# Fitting a minibinder to the putative integrase/recombinase y4rD

A phenylalanine set among leucines and arginines marks the binding site on our target, the putative integrase/recombinase y4rD from Hyphomicrobiales. A 92-residue minibinder lays its first helix across this ring, with its fourth helix alongside, while its acidic second helix and the following loop face a separate basic patch.

Target sequence: MSEHLLLAPLLESYFRRRLTKQRNATPATMASYRDALRMLILFAATRLRKKPAALVLEELDRDLILAFLDELEEKRNNTIATRNARLAAIRSFFHHVAAADPASFGVAQRVLTIPIKRAHIEVTHHLTKAEVDALIEAPNPRTPRGRRDRTFLLFLARTGARVSEATGVNANDLQLERSHPQVLLRGKGRRDRVIPIPQDLARALTALLAEHGIANHEPRPIFVGARNERLTRFGATHIVRRAVAQAVTIRPTLAQKPISPHIFRHYLPHPTMSGTENASV

Starting binder: MNLQEIYDELFILLFLFQILMDDPKSPSIDEVQEELEEVLEASDPDSGEEASKEEIEEILEKVEKIIKKRVSNPAHRKLLQNIIKKVEEKMQ

Folding the sequences together gives this model.
């Protein structure tokens, strides 16, 4: 008699349902929920000294989930916002369980009694240095796309460029000589401007050109997407959204901010000689 | 071929692959996870990037190989294999 829904099919049906309901989740929310449930399962397996594959739904009970949330608060992130984000994912899954499996209703209801902790909420619209660093470091450095994404995020953070300006940069707009690295930003209907860039960005751009086989004199886009064509505005937004989805594990305050490529314009490295067009002429 | 439906299935596959292995901390599993994550990064229709059919087929073969070796529970193996089959059907 296999009529009782097992944990793995419940997890599959949960994510299948959420992915098909277009208005319930952003990519960042889906990634956050996946990570929370994966972490819970791995925590439960370790605590119960079982393989993750051997876990049953009843073992994800209220006491174990509280222990998981308490460990996160004490050991990894130490923020109430992170705890509440993980609990939201867990509650969302157990609402699905309660609806999908009548036999598991009692287990699900006990989990659903776990309260949200109240926190003093600070709301800022500016990225902190730690948040910017987390975004820049979020892409996977072992893949070509991750290296492109990191360099793109670094470019936005160091120059304050508009998305259209950043995606419009060609290799021949870069002067990457060690002593005076700079970039020409071209604006539609606006004057071109030259922005000095710090050495870390200059090195990343040099590496990007070398990786893609682009000579510095070529009028070719430095940030490319599918089919080696210029990265689109949608592609640029996706890079930022994916970086947020990965970085919220470390910096959950990112989930509370209206993250788009434009938010980087409110963050600039703080020497008096910033990359703004004429701030220090 | 509906790329969004394929990518939804790969999202689910990655999640279940990460938690249904007999030994989730094996180096060979880590390598396949990284490759599947790369395909998923390429697969979002908003990204301007697309994984080729060949790249998806290649990673699915690797995932199937690991499932046969490292997923001893027959119900879990069938669940994962059905998801792979759904991806393959949607690629046609």
């Amino acid at each position: 008699m296999s009529e009782h829904l097992l944990l793995a099919p419940l997890l599959e049906s949960y994510f299948r349902r959420r992915l098909t309901k277009q208005r319930n989740a952003t990519p960042a929310t889906m990634a956050s929920y996946r990570d929370a449930l994966r972490m819970l399962i791995l925590f439960a397996a370790t605590r119960l000294r079982k393989k993750p594959a051997a876990l049953v739904l009843e073992e994800l009970d209220r006491d174990l989930i509280l222990a998981f949330l308490d460990e996160l608060e004490e050991k990894r992130n130490n923020t109430i916002a992170t705890r509440n984000a993980r609990l939201a994912a867990i509650r969302s899954f157990f609402h699905h369980v309660a609806a999908a499996d009548p036999a598991s209703f009692g287990v699900a209801q006990r989990v659903l009694t776990i309260p949200i902790k109240r926190a003093h909420i600070e709301v800022t619209h500016h990225l902190t240095k730690a948040e910017v660093d987390a975004l820049i470091e979020a892409p996977n450095p072992r893949t070509p796309r991750g290296r492109r994404d990191r360099t793109f995020l670094l470019f936005l953070a160091r120059t304050g460029a508009r998305v259209s300006e950043a995606t419009g940069v060609n290799a021949n707009d870069l002067q990457l000589e060690r002593s005076h690295p700079q970039v020409l930003l071209r604006g539609k209907g606006r004057r071109d401007r030259v922005i000095p860039i710090p050495q870390d960005l200059a090195r990343a751009l040099t590496a990007l050109l070398a990786e893609h086989g682009i000579a510095n004199h070529e009028p070719r886009p430095i940030f490319v997407g599918a089919r080696n064509e210029r990265l689109t505005r949608f592609g640029a937004t996706h890079i930022v959204r994916r970086a947020v989805a990965q970085a919220v594990t470390i910096r959950p305050t990112l989930a509370q901010k209206p993250i788009s490529p434009h938010i980087f314009r409110h963050y600039l490295p703080h020497p008096t000689m910033s990359g703004t067009e004429n701030a220090s002429v | 071929m509906n790329l969004q439906e394929i990518y939804d299935e790969l999202f689910i596959l990655l999640f279940l692959f990460q938690i249904l292995m007999d030994d989730p901390k094996s180096p060979s599993i880590d390598e396949v996870q990284e490759e599947l994550e790369e395909v998923l990064e390429a697969s979002d229709p908003d990204s301007g990037e697309e994984a080729s059919k060949e790249e998806i087929e290649e990673i699915l073969e690797k995932v199937e190989k690991i499932i046969k070796k490292r997923v001893s529970n027959p119900a879990h193996r069938k669940l994962l294999q059905n998801i792979i089959k759904k991806v393959e059907e949607k690629m046609q």

Every structure and binding outcome here is computed, and none is measured. Each trial applies its swaps to the best design so far.

## The central helix and the acidic loop

Trial 1. Once p.Leu16Phe, p.Ser47Asn and p.Glu49Met are introduced, the predicted interaction weakens. Binder position 16 extends its reach from target Glu12 to Ala8 and Leu11, but neighbouring contacts disappear. In the binder's loop, Asn47 leaves target His238, and Met49 forfeits salt bridges to target Arg145 and Arg148. Losing that charge pairing may contribute.

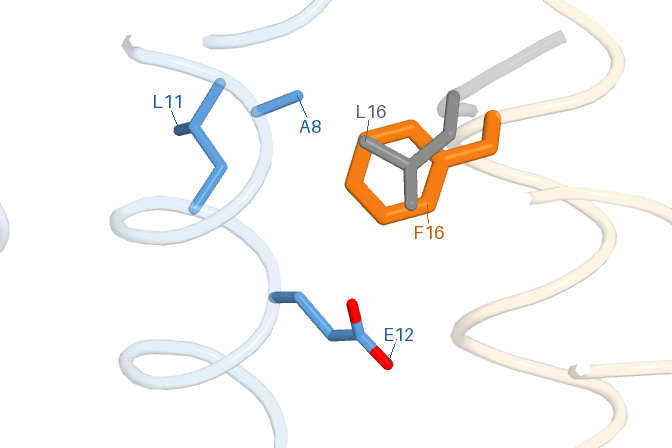
The p.Leu16Phe swap, old side chain gray and new orange, with target Ala8, Leu11 and Glu12 in blue. The close-ups each come from a single predicted structure, whose polar contacts are dashed; the discussion ignores those that don't recur across predictions.

Trial 2. In the variant with p.Ser47Gln and p.Ile83Arg, modelled recognition of the target is far poorer. Binder Arg83 turns a packing contact with target Glu12 into a salt bridge, but sits near the like charge of target Arg16. The pose shifts, binder position 47 loses target His238, and binder Glu49 loses its bridge to target Arg145.

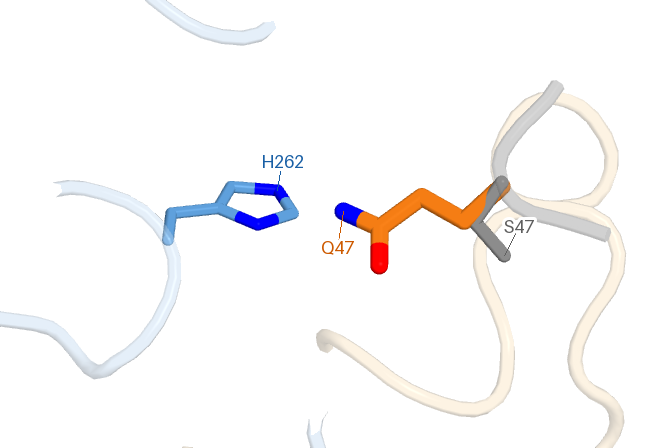
The p.Ser47Gln swap with target His262, the old binder overlaid on the new pose.

Trial 3. In the event of p.Leu14Gln and p.Leu16Phe, affinity is expected to decrease sharply. Binder Gln14 hydrogen-bonds to target Arg34, which leucine only grazed. Binder Phe16 again spreads over target Ala8, Leu11 and Glu12, while binder Ile12 and Ile83 lose that glutamate and binder Leu20 loses the alanine. The same losses in trial 1 suggest that the ring crowds its neighbours.

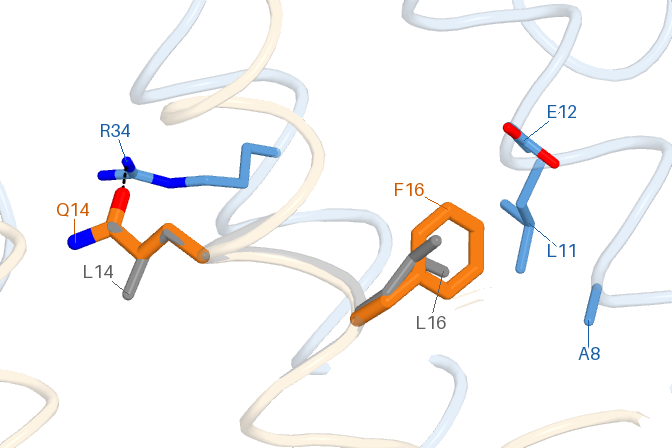
The p.Leu16Phe and p.Leu14Gln swaps with target Ala8, Leu11, Glu12 and Arg34, the old binder overlaid on the new pose.

Trial 4. With p.Asp8Val and p.Ile83Thr, computed affinity comes out behind the best design so far. Binder Val8 keeps target Leu19 and adds Thr20, but the smaller Thr83 on the binder's fourth helix drops target Glu12. Binder Ile12 and Ile19 also lose target Leu19 and Arg38, respectively, so central packing may suffer.

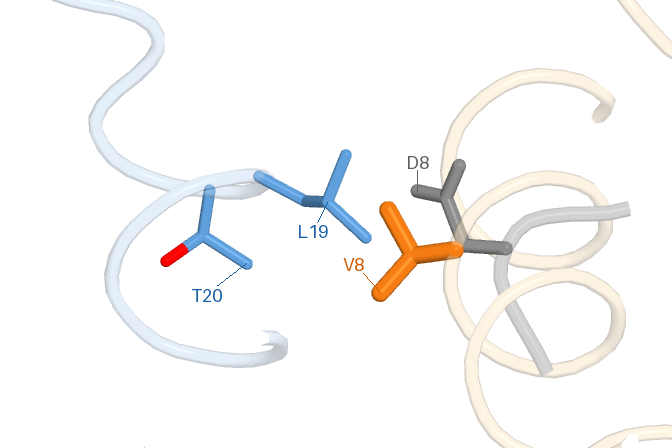
The p.Asp8Val swap beside target Leu19 and Thr20.

## Around binder position 20

Trial 5. Where p.Leu20Val and p.Ser47Asp are made, predicted affinity slips. Binder Asp47 trades target His238 for salt bridges to Arg145, Arg148 and Arg242, a natural match of charges. However, binder Val20 only skims target Ala8, where leucine rested, and the first helix loses contacts with target Leu37 and Arg38. The bridges apparently cannot compensate.

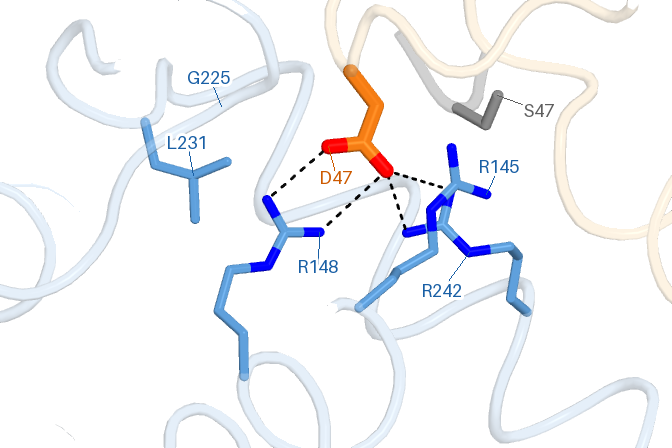
The p.Ser47Asp swap with target Arg145, Arg148 and Arg242, the old binder overlaid on the new pose.

Trial 6. Once p.Leu20Ala, p.Glu41Met and p.Ile83Leu are introduced, the modelled interaction weakens. Binder Ala20 falls short of target Ala8, and binder Leu83 merely brushes target Glu12. Binder Met41 stays against target Arg242 but gives up the salt bridge to Arg145. Each swap sheds something, so none can be singled out.

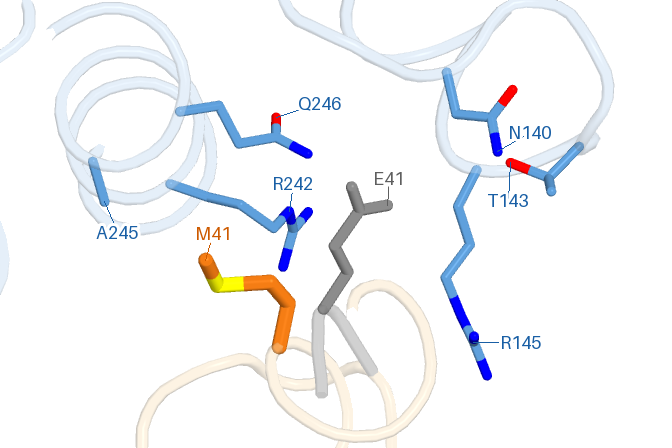
The p.Glu41Met swap among target Thr143, Arg145 and Arg242.

Trial 7. In the variant with p.Leu20Val, p.Leu40Gly and p.Leu79Thr, predicted recognition is poorer. Shortening binder positions 20 and 79 loosens their hold on target Ala8, whose tiny side chain probably needs long partners. Binder position 40 has no lasting target contact either way, though glycine could destabilize its helix.

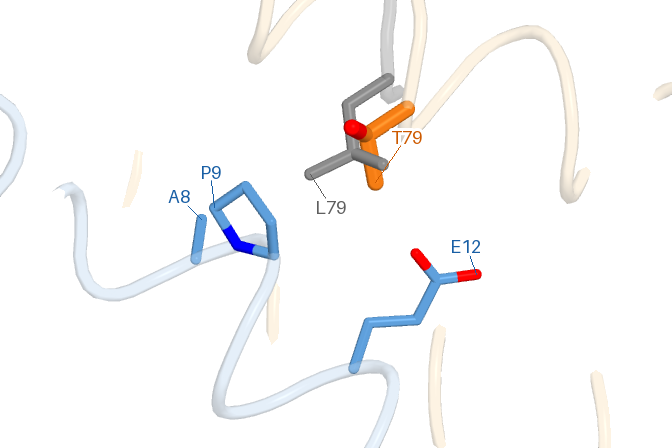
The p.Leu79Thr swap near target Ala8, Pro9 and Glu12.

Trial 8. In the event of p.Ile12Trp, p.Leu20Met and p.Glu49Gln, affinity is expected to decrease steeply. The binder can no longer be placed reliably, so its new contacts are unknown. Binder Ile12 had nestled among target Glu12, Phe15, Arg16 and Leu19, where tryptophan may be too bulky. Binder Gln49 also lacks the charge that paired with target Arg145 and Arg148.

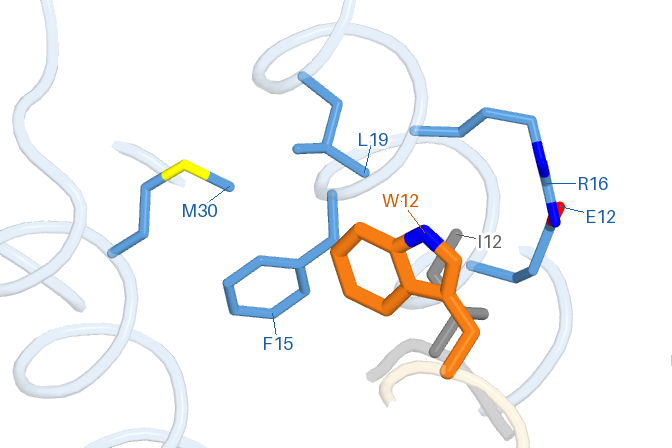
The p.Ile12Trp swap with target Glu12, Phe15, Arg16 and Leu19.

## The rim and the target's arginines

Trial 9. With p.Asp8Asn and p.Asn73Leu, computed affinity comes out ahead of the best design so far. Binder Asn8 lies against target Leu19 as aspartate did, while binder Leu73 meets target Leu6 from a previously unengaged loop position. Binder Leu20 gains target Ala53, although binder Ile83 loses target Glu12. The new nonpolar pairing is a plausible cause, as is removing a charge beside a leucine. Both swaps carry forward.

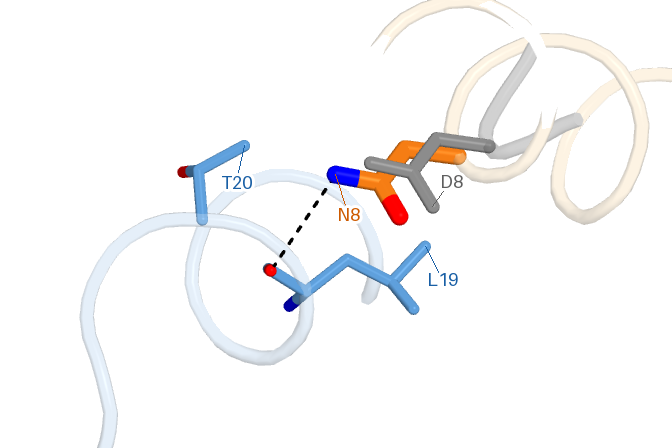
The p.Asp8Asn swap beside target Leu19 and Thr20.

Trial 10. Where p.Glu41Ile and p.Glu64Asp are made, predicted affinity is roughly preserved. Binder Glu41, now salt-bridged to target Arg242, gives way to an isoleucine that leans on target Arg145 and Arg242. Arginine has a hydrocarbon stem, so packing may substitute for charge pairing. Binder position 64 stays out of the interface. Neither swap is kept.

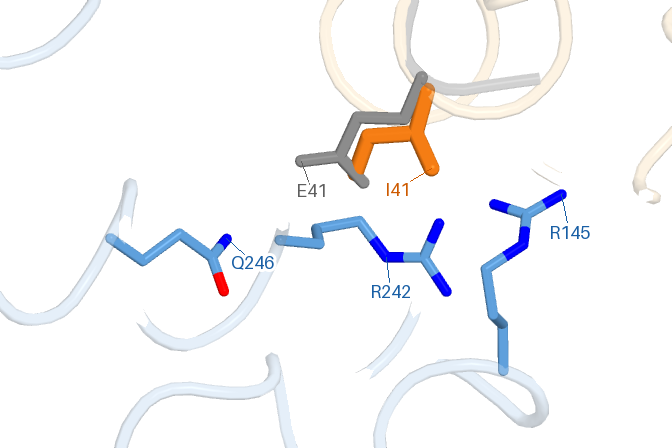
The p.Glu41Ile swap with target Arg145, Arg242 and Gln246.

Trial 11. Once p.Ile12Glu, p.Glu49Pro and p.Lys86His are introduced, the modelled interaction weakens greatly, and no dependable pose emerges. In the old arrangement, binder Glu12 would put a charge against target Phe15 and Leu19, and binder Pro49 could not bridge to target Arg148. Either might outweigh any relief from removing the binder's lysine near target Arg16.

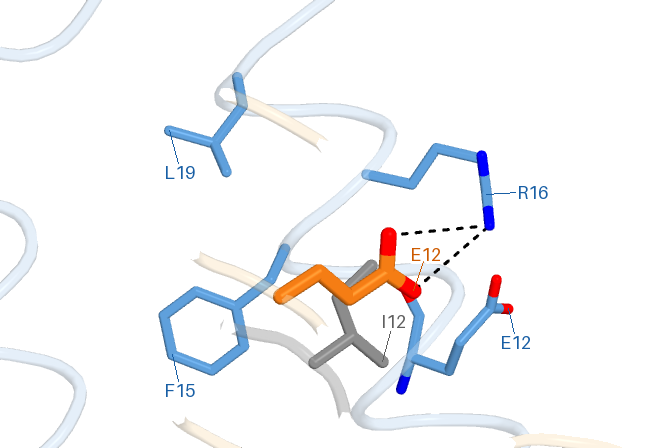
The p.Ile12Glu swap with target Glu12, Phe15, Arg16 and Leu19.

Trial 12. In the variant with p.Glu9Asn and p.Leu14Gln, predicted recognition is about equal to that of the best design so far. Binder Asn9 replaces a salt bridge to target Arg16 with a hydrogen bond, and binder Gln14 again bonds to target Arg34. These effects may cancel or both be small, which casts more suspicion on p.Leu16Phe in trial 3. Neither swap is kept.

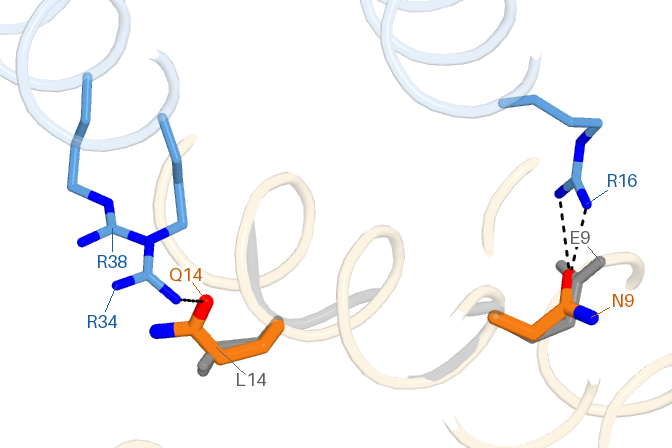
The p.Glu9Asn and p.Leu14Gln swaps with target Arg16, Arg34 and Arg38.

## The nonpolar face and its flanks

Trial 13. In the event of p.Asp22Tyr, p.Leu40Met and p.Lys86Arg, affinity is expected to increase. Binder Tyr22 settles its ring on nonpolar target Leu42 and Pro52, whereas aspartate hardly reached target Lys51, and binder Asp23 now pairs with that lysine. Binder Arg86 remains near the like charge of target Arg16, but rests against it and bridges to target Glu12. Binder position 40 still makes no lasting target contact. Either flank could supply the gain, and all three swaps carry forward.

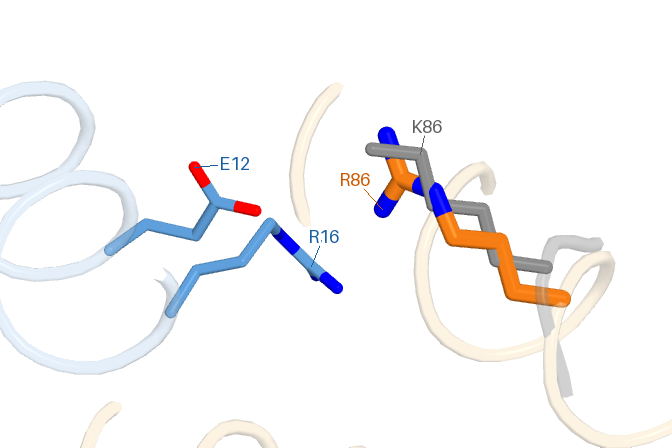
The p.Lys86Arg swap with target Glu12 and Arg16.

Trial 14. With p.Phe11Trp and p.Leu73His, computed affinity comes out about even. Binder Trp11 covers target Phe15, Leu19, Met30 and Arg34 just as phenylalanine does, and binder His73 retains target Leu6. The new rings find no new partners, and neither is kept.

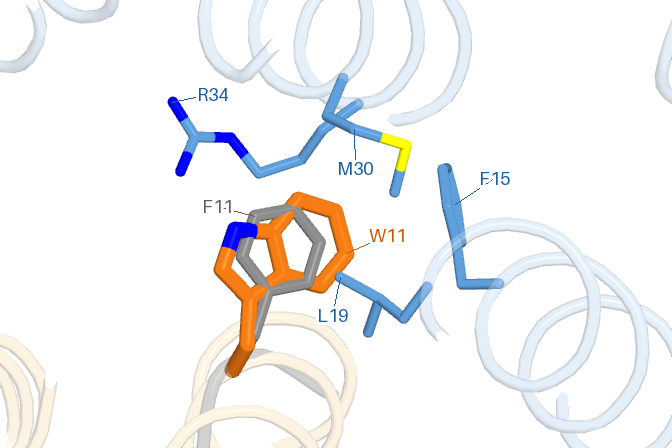
The p.Phe11Trp swap with target Phe15, Leu19, Met30 and Arg34.

Trial 15. Where p.Ile12Val and p.Asp23Gln are made, predicted affinity slips. Binder Val12, one carbon smaller, keeps target Glu12 and Phe15 but loses Arg16 and Leu19. Binder Gln23 surrenders the salt bridge to target Lys51. Thinner packing and lost charge pairing may both matter.

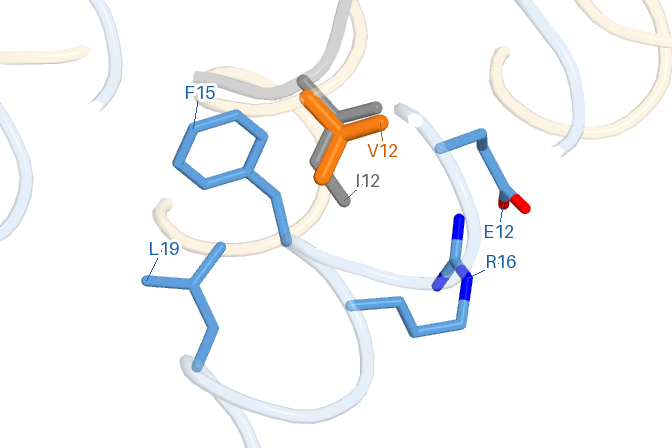
The p.Ile12Val swap with target Glu12, Phe15, Arg16 and Leu19.

## The whole interface

The best design overall comes from trial 13 and carries p.Asp8Asn, p.Asp22Tyr, p.Leu40Met, p.Asn73Leu and p.Lys86Arg. It is predicted to bind far better than the start, with a confidently modelled interface.

Final binder: MNLQEIYNELFILLFLFQILMYDPKSPSIDEVQEELEEVMEASDPDSGEEASKEEIEEILEKVEKIIKKRVSLPAHRKLLQNIIKRVEEKMQ

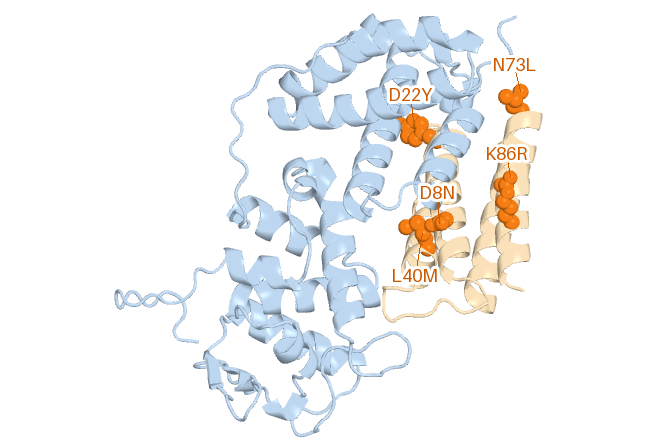
The final complex, target pale blue and binder pale orange, with side chains that differ from the start as orange spheres.

The predictions favor a nonpolar first helix over target Phe15, with aromatic rings at binder positions 11 and 15, isoleucines at 12 and 19, and leucines at 16 and 20, though positions 15 and 19 are never varied. Around this core, they favor binder Asn8 by target Leu19, binder Tyr22 on target Leu42 and Pro52, and leucine or histidine at binder position 73 against target Leu6.

The favored charge pairs join binder Asp23 to target Lys51, binder Arg86 to target Glu12, and binder Glu49 to target Arg145 and Arg148. Binder positions 9 and 41 appear able to do without their charge.

Because the swaps come in groups, the cautions are inferences. On the binder, the predictions argue against resizing or charging Ile12, putting a ring at 16, shortening Leu20 and removing the acid at 49. Above all, they favor adding contacts at the rim while leaving the central packing intact.